# Mutating a minibinder against a Flavobacteriales META domain-containing protein

The target is a META domain-containing protein from a Flavobacteriales bacterium.

Target sequence: MKNFTIALLLLATLSANKCADKNGAAGMTNIADQKWIFQTLNGERLNLPDGTEAPWLKMVGDQLQGFGGCNALMGSVKLDGSNVSFPGLGSTKKFCEGVQPTENAIKGALGQVQSFKMDGGVLRLLGSAGEVATLRAE

Starting binder: SEEMLILAREELQEFLEKKFKKIFEEAKKNGGKFDFELDFDEEFDFSKYGVDPDEYRDEIHELFFAVYGLMKKRVLLQ

Every structure and outcome here comes from computation, not from measurement.

## Design 1: F20I/H61I

F20I/H61I is predicted to leave the binder far less able to bind the target, so the starting sequence remains the template, the best design so far.

In the binder's first helix, Ile20 loses Phe20's contact with target Met74. In its second, Ile61 keeps His61's packing against target Phe67 and Ala72 but loses Asn71. Either lost ring could be responsible.

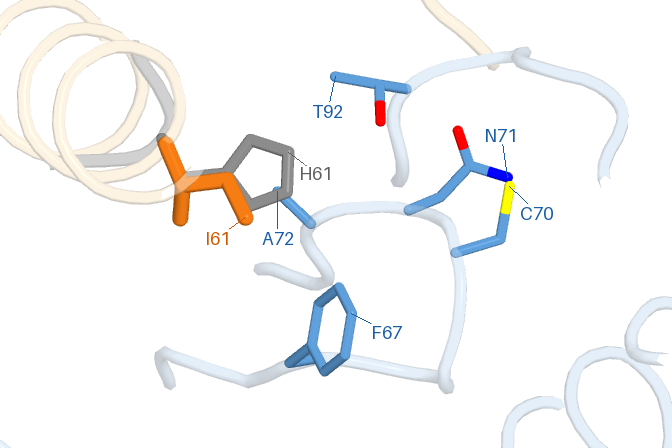
H61I near target Phe67, Asn71 and Ala72, with the old side chain gray, the new one orange and target residues blue. Here and below, any dashes link polar atoms that lie close in one sampled model; the text counts only contacts that most of the models share.

## Design 2: F20L/D35Q

The F20L/D35Q variant's modelled grip is about as tight as before, and the template stays.

Binder Leu20 also lets go of target Met74, while Gln35, on the binder's strand, loses Asp35's hydrogen bond to the backbone of target Leu89. Neither contact seems essential, which casts suspicion on H61I in design 1.

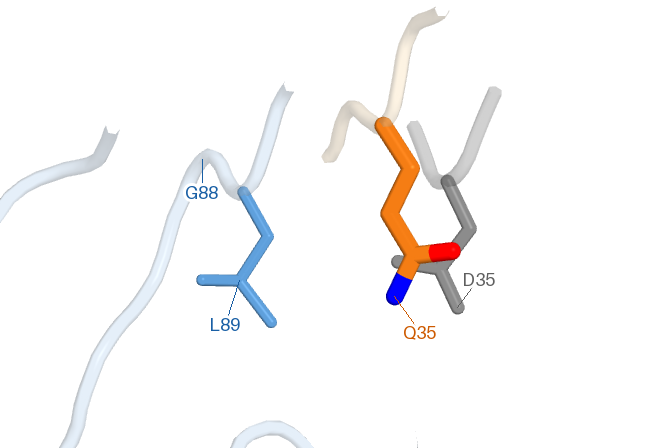
D35Q beside target Gly88 and Leu89.

## Design 3: H61Y/F65L

Following H61Y/F65L, predicted binding is greatly reduced, and both mutations are dropped.

Binder Tyr61 hydrogen-bonds to the target backbone at Gly66 and Leu73 but leaves Phe67 and Asn71. One helical turn along, binder Leu65 loses Phe65's packing against target Trp56, Ala72 and Met74. The new bonds apparently cannot replace so much packing, though the two mutations' effects cannot be separated.

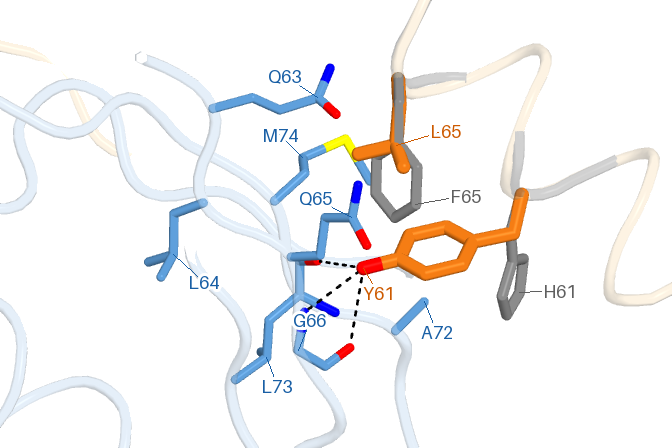
H61Y and F65L near target Gln65, Gly66 and Leu73, with the old binder laid onto the new pose.

## Design 4: R9F

Against the template, R9F is predicted to make little difference, and it is not kept.

Arg9, in the binder's first helix, has no stable target partner. Phe9 meets target Leu11, and its neighbours also pick up contacts near the target's N-terminus. These additions, outside the main site, bring no evident benefit.

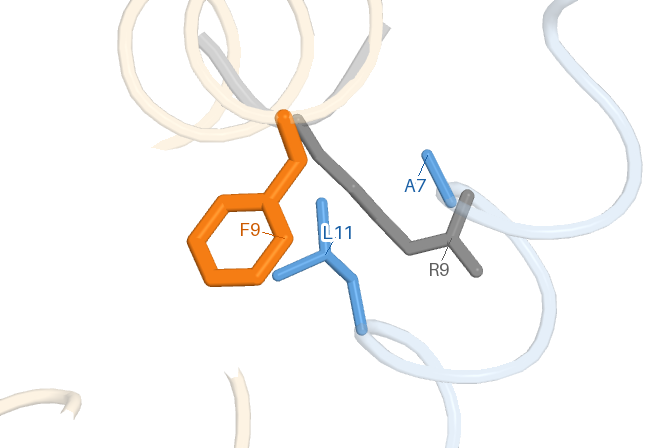
R9F near target Ala7 and Leu11, with the old binder superimposed on the new pose.

## Design 5: L38S

L38S is expected to leave the binder less able to bind, and it is discarded.

Binder Leu38 forms backbone hydrogen bonds with target Ser91 and Lys93. With serine these disappear and the binder shifts position. Serine has the same backbone groups, so the effect is probably indirect: leucine may hold the strand in place for pairing.

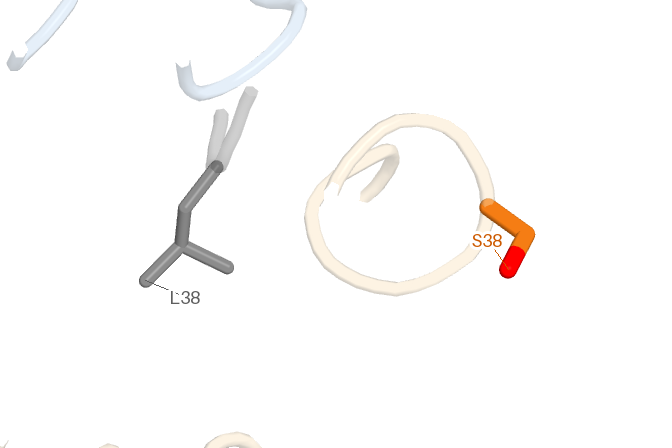
L38S, with the old binder overlaid on the new pose.

## Design 6: K72L

The K72L variant's computed grip is tighter than before, making it the new template.

Lys72, in the binder's second helix, hydrogen-bonds to target Ser76, whereas Leu72 rests against target Gln63. Binder Phe34 also gains packing with target Gly75 and Ser76 and a backbone bond with Leu89. A shorter, uncharged side chain may let this edge of the interface settle closer.

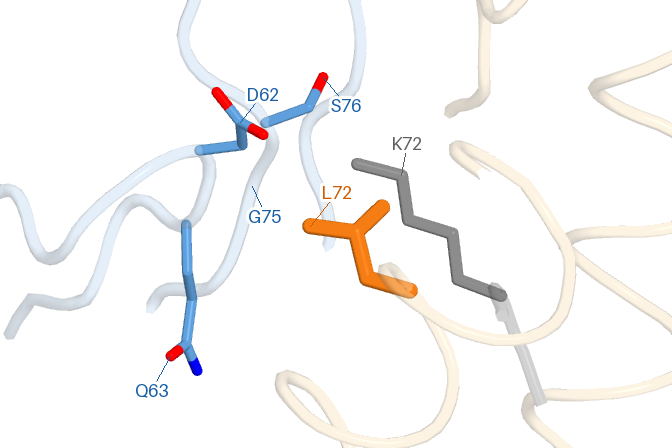
K72L near target Asp62, Gln63 and Ser76.

## Design 7: D41E/F64I

Following D41E/F64I, predicted binding is enhanced, and both mutations join the template.

In a binder loop, Glu41 just grazes target Lys94, where Asp41 had no lasting contact. In the second helix, Ile64 keeps Phe64's contact with target Met74 but gives up Thr92. These contacts do not explain the gain, and neither mutation can take sole credit.

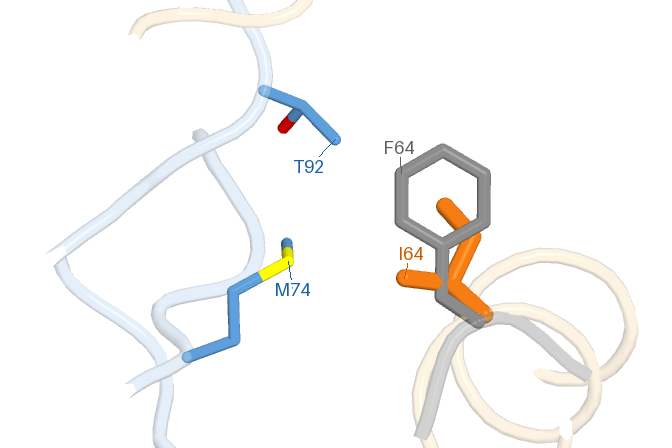
F64I beside target Met74 and Thr92.

## Design 8: F34Q

Against the template, F34Q is predicted to bind about equally well, and it is not adopted.

Phe34, on the binder's strand, lies against target Gly75, Ser76, Gly88 and Leu89, while Gln34 only brushes Gly88. Binder Asp35 and Phe36 gain contacts with target Leu89, which may compensate.

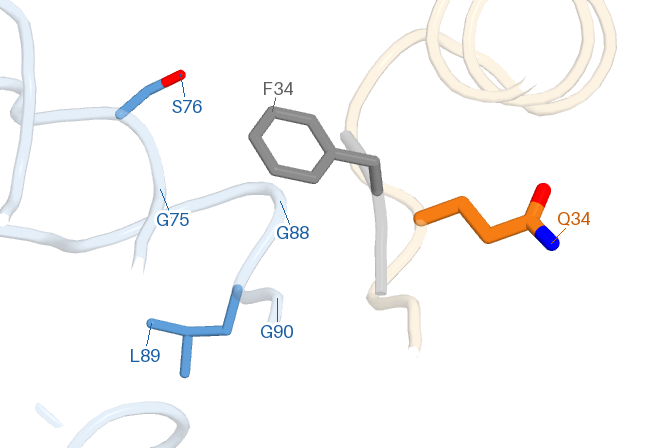
F34Q near target Gly75, Ser76, Gly88 and Leu89.

## Design 9: H61F

H61F is expected to leave the binder about as able to bind as before, so His61 stays.

Binder Phe61 preserves the packing against target Phe67 and Ala72 and adds Asn71. Histidine's polar atoms therefore seem dispensable, and a flat ring may be enough.

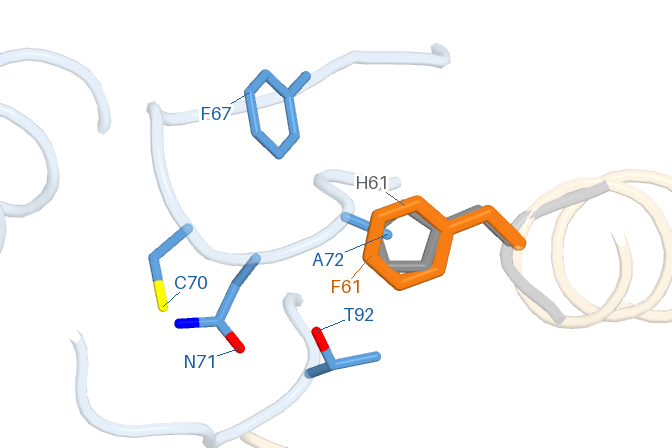
H61F beside target Phe67, Asn71 and Ala72.

## Design 10: F65M

The F65M variant's predicted grip is looser than before, and the template keeps Phe65.

Binder Met65 touches target Gln65 and Met74 but loses Trp56, Ala72 and a backbone hydrogen bond to Gln63. Leucine also lost Trp56 and Ala72 in design 3, suggesting that this patch needs the breadth of an aromatic ring.

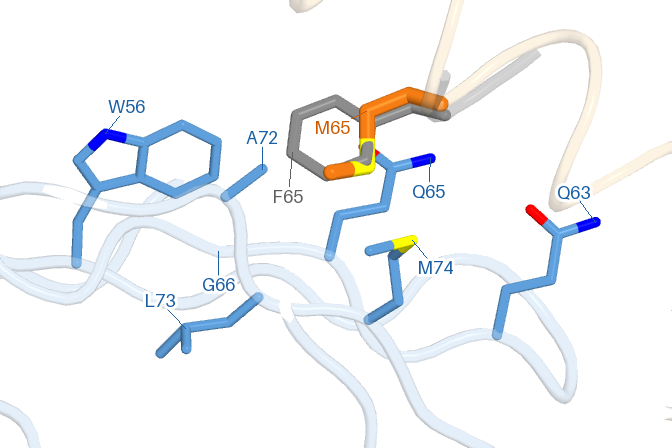
F65M among target Trp56, Gln65, Ala72 and Met74.

## Design 11: D39I/R57V

Following D39I/R57V, modelled binding is sharply reduced, and the pair is dropped.

On the binder's strand, Ile39 contacts target Lys93 as Asp39 did, but without a complementary charge. In the second helix, Val57 loses Arg57's salt bridge to target Glu53 and its packing with Phe67. Lost charge attraction or valine's low helix propensity could contribute, but neither mutation is tested alone.

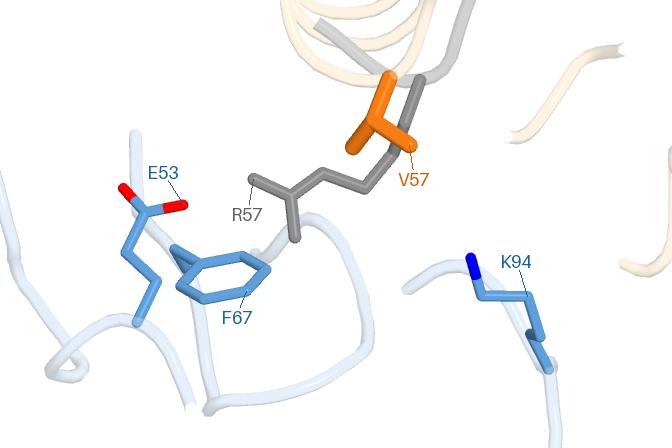
R57V near target Glu53, Phe67 and Lys94.

## Design 12: R57L

Against the template, R57L is predicted to leave binding essentially unchanged, and Arg57 stays.

Binder Leu57 also gives up target Glu53 and Phe67, but leans on target Lys94, which gains a salt bridge with binder Glu41. Arginine's contacts thus look replaceable, and their loss alone is unlikely to explain design 11.

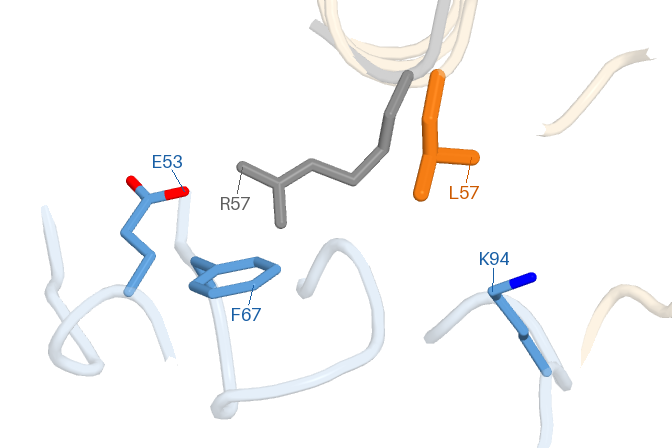
R57L with target Glu53, Phe67 and Lys94.

## Design 13: G69Y

G69Y is expected to leave the binder less able to bind, and it is set aside.

Gly69, in the binder's second helix, hardly reaches target Gln63. Tyr69 packs against target Gln63 and Gly75 and hydrogen-bonds to the backbone of Leu64 and Gly75. Meanwhile, binder Phe34 loses target Gly75, Ser76 and its backbone bond with Leu89, so the added bulk may wedge the surfaces apart.

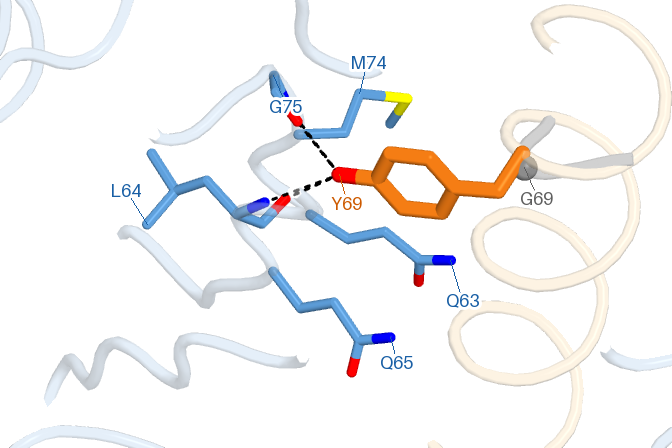
G69Y near target Gln63, Leu64 and Gly75, with the old binder laid onto the new pose.

## Design 14: F36Y

The F36Y variant's modelled grip is looser than before, so Phe36 stays.

On the binder's strand, Tyr36 retains packing with target Met74 and Gly90 and backbone bonds with Leu89 and Ser91. It adds packing against target Leu89, but binder Phe34 loses much of its own. The hydroxyl may be hard to accommodate in this largely nonpolar spot.

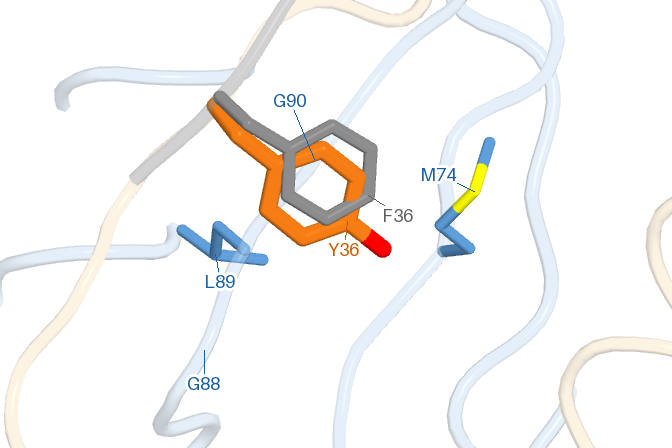
F36Y near target Met74, Leu89 and Gly90, with the old binder overlaid on the new pose.

## Design 15: Y68F

Following Y68F, predicted binding is enhanced, and this design becomes the template.

In the binder's second helix, Phe68 covers target Gln63, Met74 and Gly75 just as Tyr68 did, but without the hydrogen bond to Gly75's backbone. That bond may not have repaid the cost of stripping water from the hydroxyl.

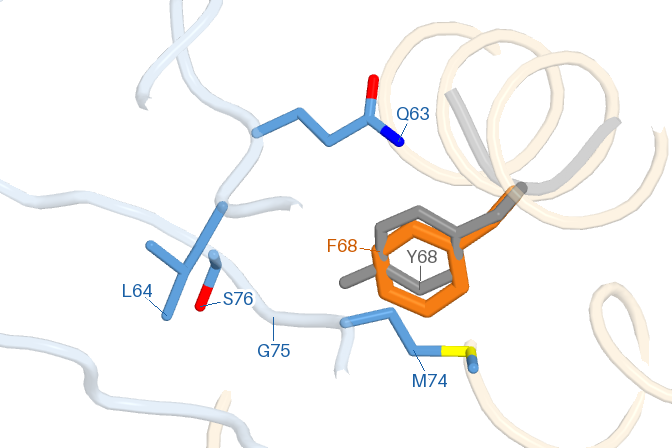
Y68F against target Gln63, Met74 and Gly75.

## Design 16: F34Y

Against the template, F34Y is predicted to give a comparable binder, and it is not kept.

Binder Tyr34 retains Phe34's contacts and adds hydrogen bonding to the side chain and backbone of target Ser76. These bonds may simply replace ones to water.

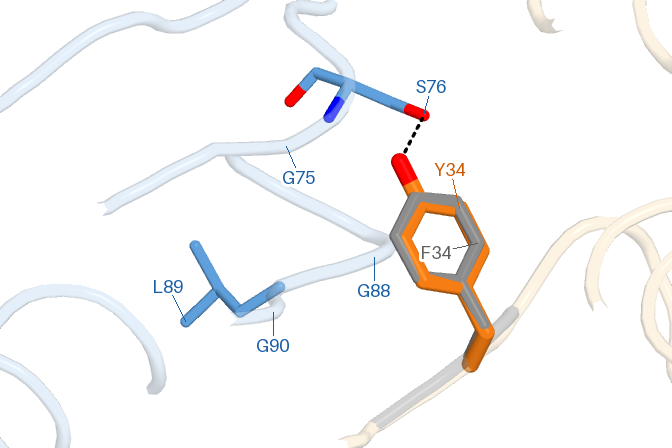
F34Y beside target Gly75, Ser76 and Leu89.

## Design 17: F34Q/R57W

F34Q/R57W is expected to leave the binder less able to bind, and the template stands.

Binder Gln34 again sheds most of Phe34's contacts, while Trp57 trades target Glu53 and Phe67 for Lys94. Binder Glu37 also loses its salt bridge to target Lys107. F34Q alone was tolerated on an earlier template, so the cost may lie in tryptophan or in the combination.

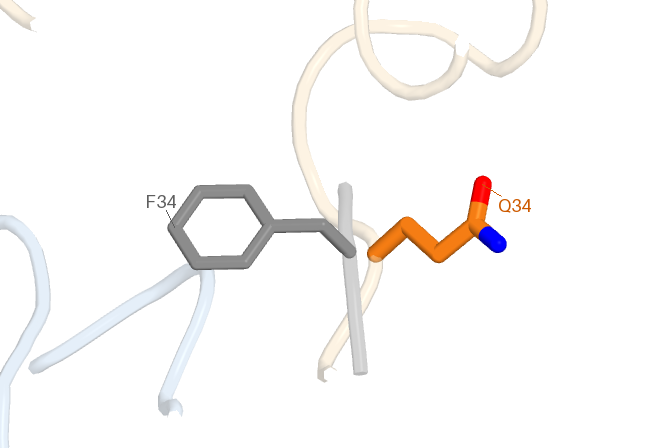
F34Q, with the old binder superimposed on the new pose.

## Design 18: F36Y

With F36Y on the Phe68 template, the predicted grip is again looser, and the mutation is dropped.

Binder Tyr36 still packs against target Met74 and Gly90 and adds Leu89, but this time loses its backbone bond to Leu89. That bond survived in design 14, so a poorly accommodated hydroxyl is the likelier common cause.

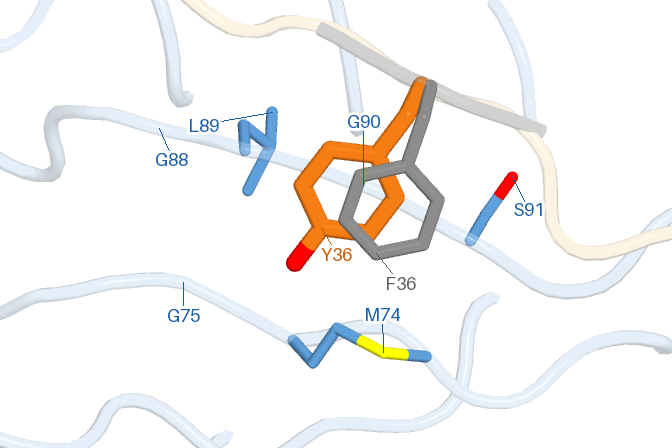
F36Y near target Met74, Leu89 and Ser91, with the old binder laid onto the new pose.

## What the predictions favor

The best overall is design 15, which carries D41E/F64I/Y68F/K72L and is predicted to bind far better than the start, with a confidently modelled interface.

Final binder: SEEMLILAREELQEFLEKKFKKIFEEAKKNGGKFDFELDFEEEFDFSKYGVDPDEYRDEIHELIFAVFGLMLKRVLLQ

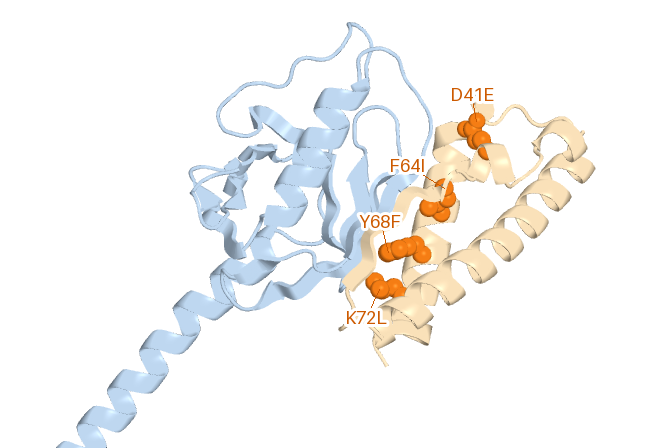
The final complex, with the target pale blue, the binder pale orange and side chains that differ from the start as orange spheres.

The predictions favor a binder strand whose positions 34, 36 and 38 pair with the backbone of target Leu89, Ser91 and Lys93. Phenylalanine suits 36 and leucine suits 38, while 34 also accepts tyrosine or, as a lone mutation, glutamine.

On the binder's second helix, they favor a largely nonpolar face: histidine or phenylalanine at 61 against target Phe67, phenylalanine at 65 against target Trp56, phenylalanine at 68 over target Met74, and leucine at 72 beside target Gln63. Binder Ile64 and Glu41 are supported only as a pair, and position 57 takes arginine or leucine.

They disfavor tyrosine at binder positions 36, 68 and 69, serine at 38, and removing the ring at 65. Extra hydrogen bonds alone do not promise tighter predicted binding, so preserving the strand pairing and the snug packing beside it comes first.